Student: The target is a pyridoxamine 5'-phosphate oxidase family protein from Bacteria candidate phyla.

Target sequence: MKTKIEILEFIKRHQVCVLATSSKTGKPEAAAIEFAETDNFELIFDTFSTYRKYPNLKANPNVAVVIGWEDATVQYEGVATEVDGEEMEELKNIFVKKNPGASKFFDIPETRYFKVTPEWLRYRDYSTTPETLIELTEF

Starting nanobody, numbered sequentially: EVQLVESGGGLVQPGGSLRLSCAASGGTDTDYPLGWFRQAPGKEREFVAAILMTTGSAAYADSVKGRFTISADNSKNTAYLQMNSLKPEDTAVYYCAKQRFSSFYDWGQGTLVTVSS

Tutor: Every structure and outcome here is a prediction, with no binding measurements behind it.

Student: Binder S57, in CDR2, lies against target P109 and hydrogen-bonds to target E110. What does S57V do?

Tutor: Predicted affinity falls sharply, and the mutant has no reliable placement on the target. Valine's branched side chain may crowd this target loop.

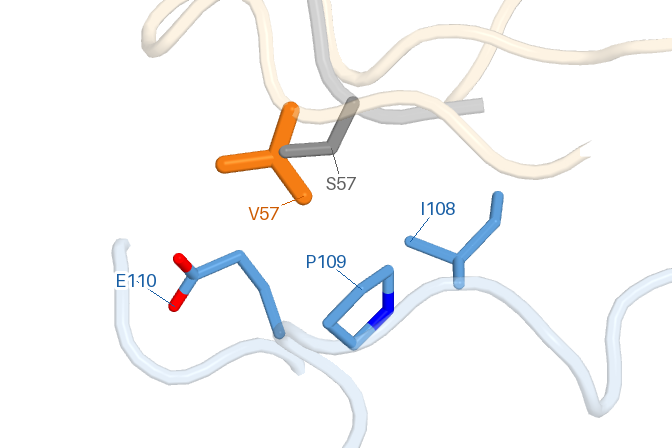
S57V beside target I108, P109 and E110, with the old side chain gray, the new one orange and target residues blue. Here and below, any dashes link polar atoms that lie close in one sampled model; some don't hold up in repeat predictions, and the text doesn't count them.

Student: Binder L52, also in CDR2, rests on target F48 and E110. What about L52F?

Tutor: The predicted effect is negative. The ring keeps those partners and adds target T50 and I108, while binder F47 reaches target F105. However, binder D31 loses its backbone hydrogen bond to target Y51, so the extra bulk may shift the fit.

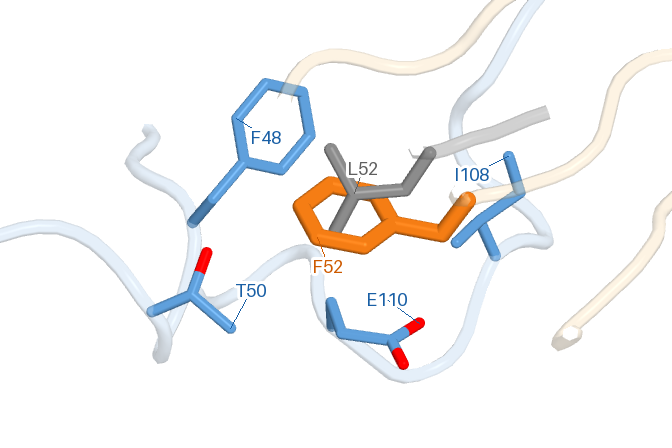
L52F with target F48, T50, I108 and E110.

Student: And L52Q, putting an amide where leucine meets target F48 and E110?

Tutor: That mutant is less likely to bind, by the model, and its position is uncertain. A polar group probably makes a poor partner for the F48 ring.

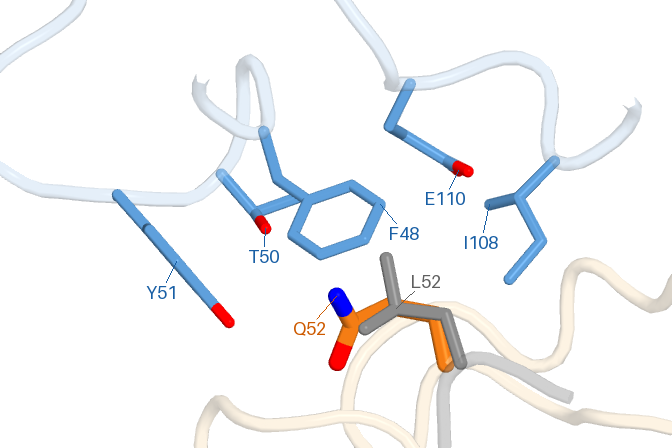
L52Q with target F48, T50, Y51, I108 and E110.

Student: How does an acid fare between those same neighbors, with L52E?

Tutor: Predicted affinity falls, with no dependable arrangement to inspect. Burying a charge against target F48 could be costly, and target E110 may repel it.

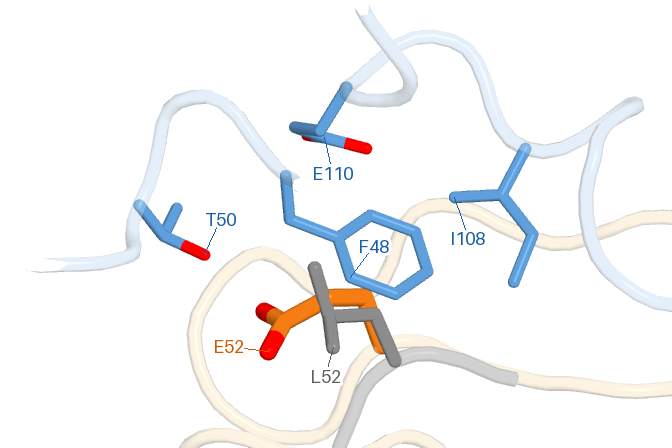
L52E with target F48, T50, I108 and E110.

Student: L52K brings the opposite charge to that spot. What happens?

Tutor: The predicted effect is negative, and again the docking is unresolved. Lysine could in principle pair with target E110, but these swaps together suggest a preference for a nonpolar side chain of leucine's size.

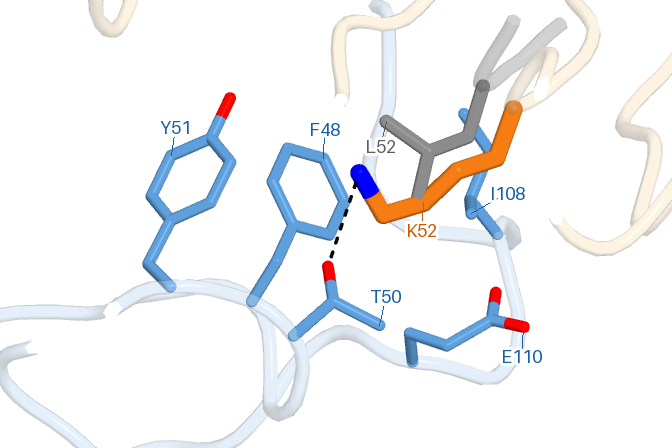
L52K with target F48, T50, Y51, I108 and E110.

Student: S57G removes the binder side chain that touches target P109 and bonds to E110. How does it do?

Tutor: Predicted affinity rises, and this becomes the working design. Glycine only grazes target I108, P109 and E110, so the serine's hydrogen bond is evidently dispensable. Taken with the valine result, this suggests that CDR2 needs room or backbone freedom here.

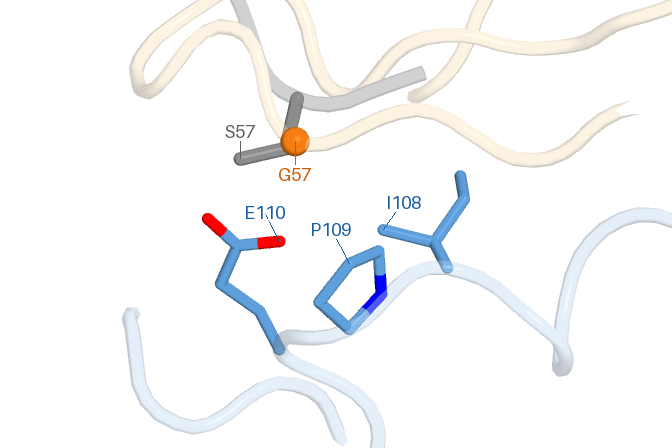
S57G with target I108, P109 and E110.

Student: In CDR1, binder D31 touches target Y51, while binder L34 has no consistent partner on the target. What about D31S+L34G?

Tutor: The mutant is far less likely to bind, by the model, and finds no convincing placement. The swaps cannot be separated, though glycine at 34 may remove support from beneath the loop.

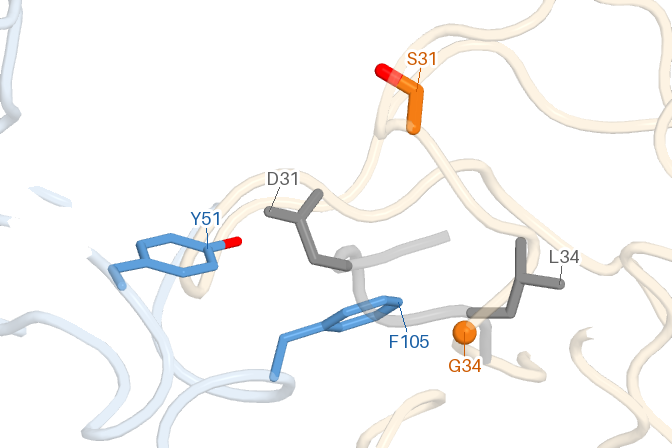
D31S+L34G laid onto the earlier design's pose, with target Y51 and F105.

Student: L34R+F101Y changes that same leucine along with binder F101, which sits in CDR3 against target A32. What is the result?

Tutor: Predicted affinity is about unchanged, so the working design stays. R34 makes no lasting target contact, Y101 touches target A32 and E34, and binder S102 gains target F95 and A102. The pair seems tolerated, but the added contacts bring no clear benefit.

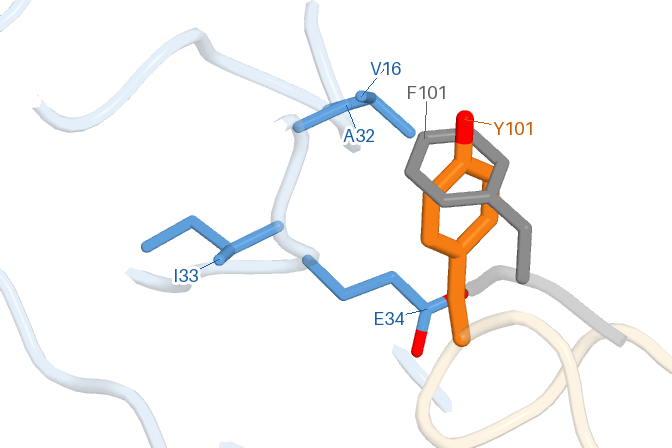
F101Y with target V16, A32, I33 and E34.

Student: Binder T54, in CDR2, only brushes target T50. Does T54V matter?

Tutor: The predicted effect is neutral, and the swap is not kept. Valine is similar in shape and stays just as peripheral, which may explain it. Elsewhere, binder F101 picks up target I33, and binder S102 hydrogen-bonds to target E34.

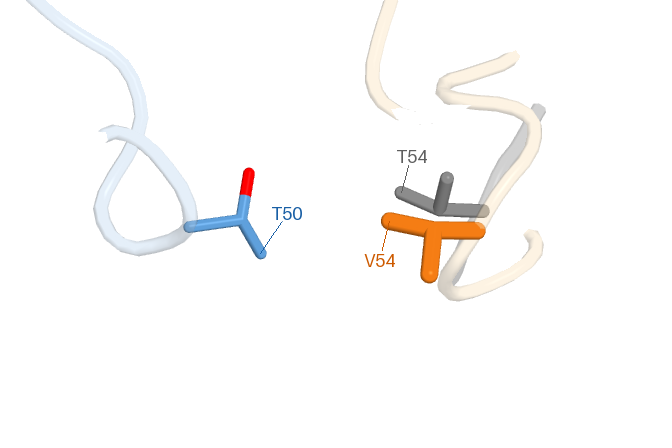
T54V with target T50.

Student: Neither L34 nor G35 of the binder regularly touches the target. What does L34P+G35D do?

Tutor: Predicted affinity falls steeply, leaving no trustworthy model of the complex. Proline could distort the strand leaving CDR1, or aspartate could put a charge where there is little room. Either might be responsible.

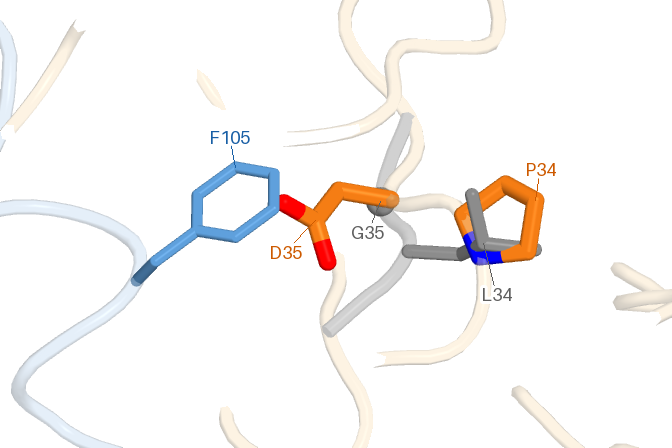
L34P+G35D laid onto the earlier design's pose, with target F105.

Student: Binder S102, in CDR3, lies against target E34. How about S102F?

Tutor: The mutant is about as likely to bind, by the model, so serine stays. The ring spreads over target V16, A32, I33 and E34, and the contacts don't explain why that wider coverage earns nothing.

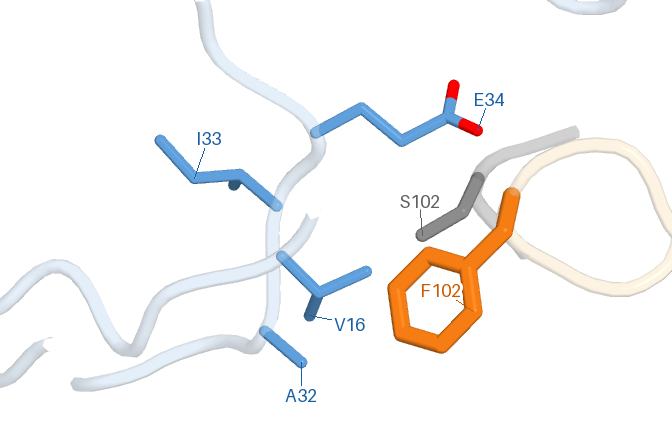
S102F with target V16, A32, I33 and E34.

Student: What about D31N, at the binder aspartate that leans on target Y51?

Tutor: The predicted effect is positive, and N31 joins G57 in the working design. Asparagine keeps the Y51 contact and hydrogen-bonds to both the backbone and side chain of target T50. Binder F101 also gains target I33. The amide can donate hydrogen bonds, unlike a charged aspartate, which probably suits this loop.

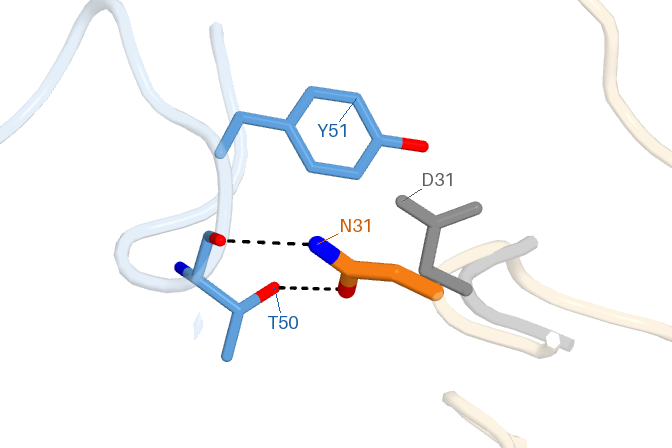
D31N with target T50 and Y51.

Student: Binder S102 now touches target E34 and hydrogen-bonds to D46, while binder F104 rests on target V16 and E34. What happens with S102Q+F104W?

Tutor: Predicted affinity falls a long way. Q102 keeps E34 but loses the D46 bond, and W104 lies against target K104 and F105 instead. Binder S103 loses its backbone bond to target E34 and its contact with target G101, and binder Y105 loses its bond to the G101 backbone. The larger pair seems to dislodge CDR3, though neither swap can be singled out.

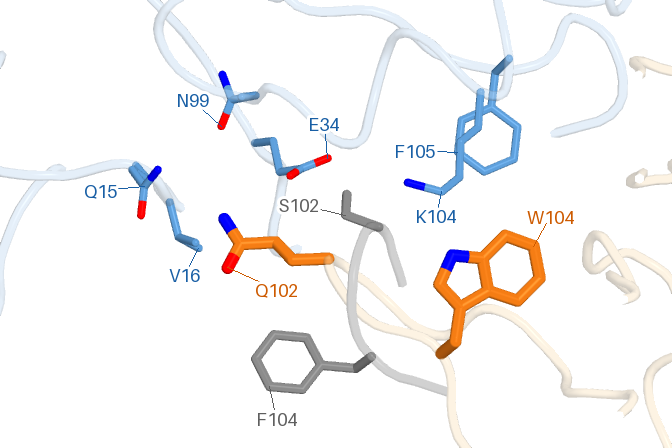
S102Q+F104W, with the old binder laid onto the new pose, beside target Q15, V16, E34, N99, K104 and F105.

Student: Binder P33, in CDR1, nestles against target F48 and F105. What does P33V do?

Tutor: This mutant is less likely to bind, by the model. Valine touches both rings, but the hydrogen bonds from binder S102 to target D46 and from binder Y105 to target G101 disappear. Proline's rigidity may help keep the binding loops aligned.

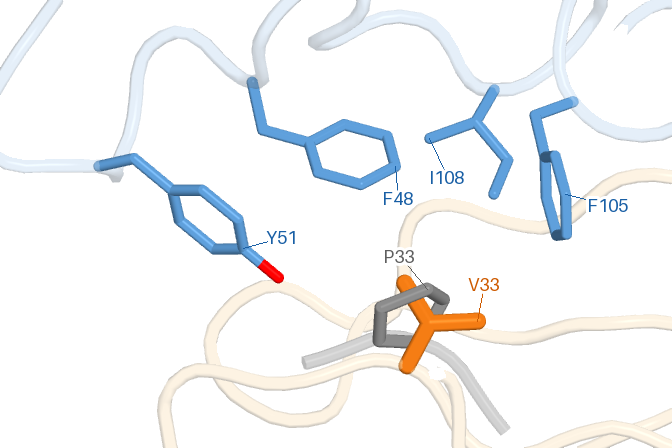
P33V with target F48, Y51, F105 and I108.

Student: T54V+Q99P changes the binder threonine that skims target T50 and the CDR3 glutamine that touches target F105. How does it fare?

Tutor: Predicted affinity rises, and both swaps are kept. V54 settles against T50, and P99 meets target F105 and F106. Binder A50 gains target I108, while binder S102 gains target F95 and a backbone bond to E34. The contacts of binder F37 with target K104 and binder F104 with target V16 are lost.

Proline may stiffen CDR3 while offering a nonpolar face to the rings. T54V alone was neutral on an earlier design, which points toward Q99P, but that swap is never tested alone.

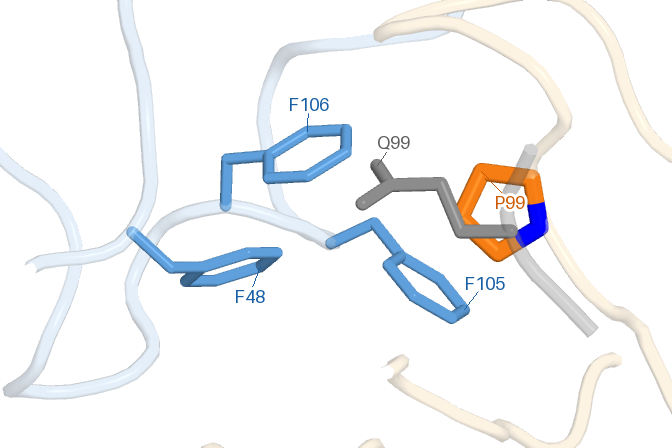
Q99P with target F48, F105 and F106.

Student: Which design is best overall?

Tutor: The one carrying D31N+T54V+S57G+Q99P. It is far more likely to bind than the start, by the model, and its interface is predicted with confidence.

Final sequence: EVQLVESGGGLVQPGGSLRLSCAASGGTDTNYPLGWFRQAPGKEREFVAAILMVTGGAAYADSVKGRFTISADNSKNTAYLQMNSLKPEDTAVYYCAKPRFSSFYDWGQGTLVTVSS

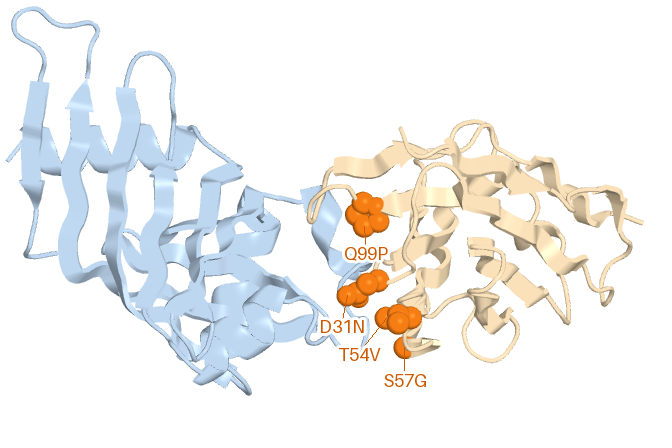
The whole final complex, with the target pale blue, the binder pale orange and side chains that differ from the start as orange spheres.

Student: What does this target want from a binder?

Tutor: The predictions favor nonpolar cover for its aromatic patch. Target F48 takes binder P33 and L52, while target F105 is surrounded by binder P33, F37, F47, A50, P99 and Y105. An aromatic residue at binder 101 covers the target strands around A32.

Around that patch, they favor neutral hydrogen-bonding groups: binder N31 for target T50, T55 for target E110, S102 and S103 for target E34, S102 also for D46, and Y105 for the target G101 backbone. Glycine does best among the residues tried at binder 57.

They disfavor valine at binder 33 or 57, and polar, charged or aromatic replacements for L52. The pairs D31S+L34G, L34P+G35D and S102Q+F104W are also best avoided. Extra contacts alone are a poor guide, since the favored designs seem to be those that keep the loops seated and their hydrogen-bond network largely intact.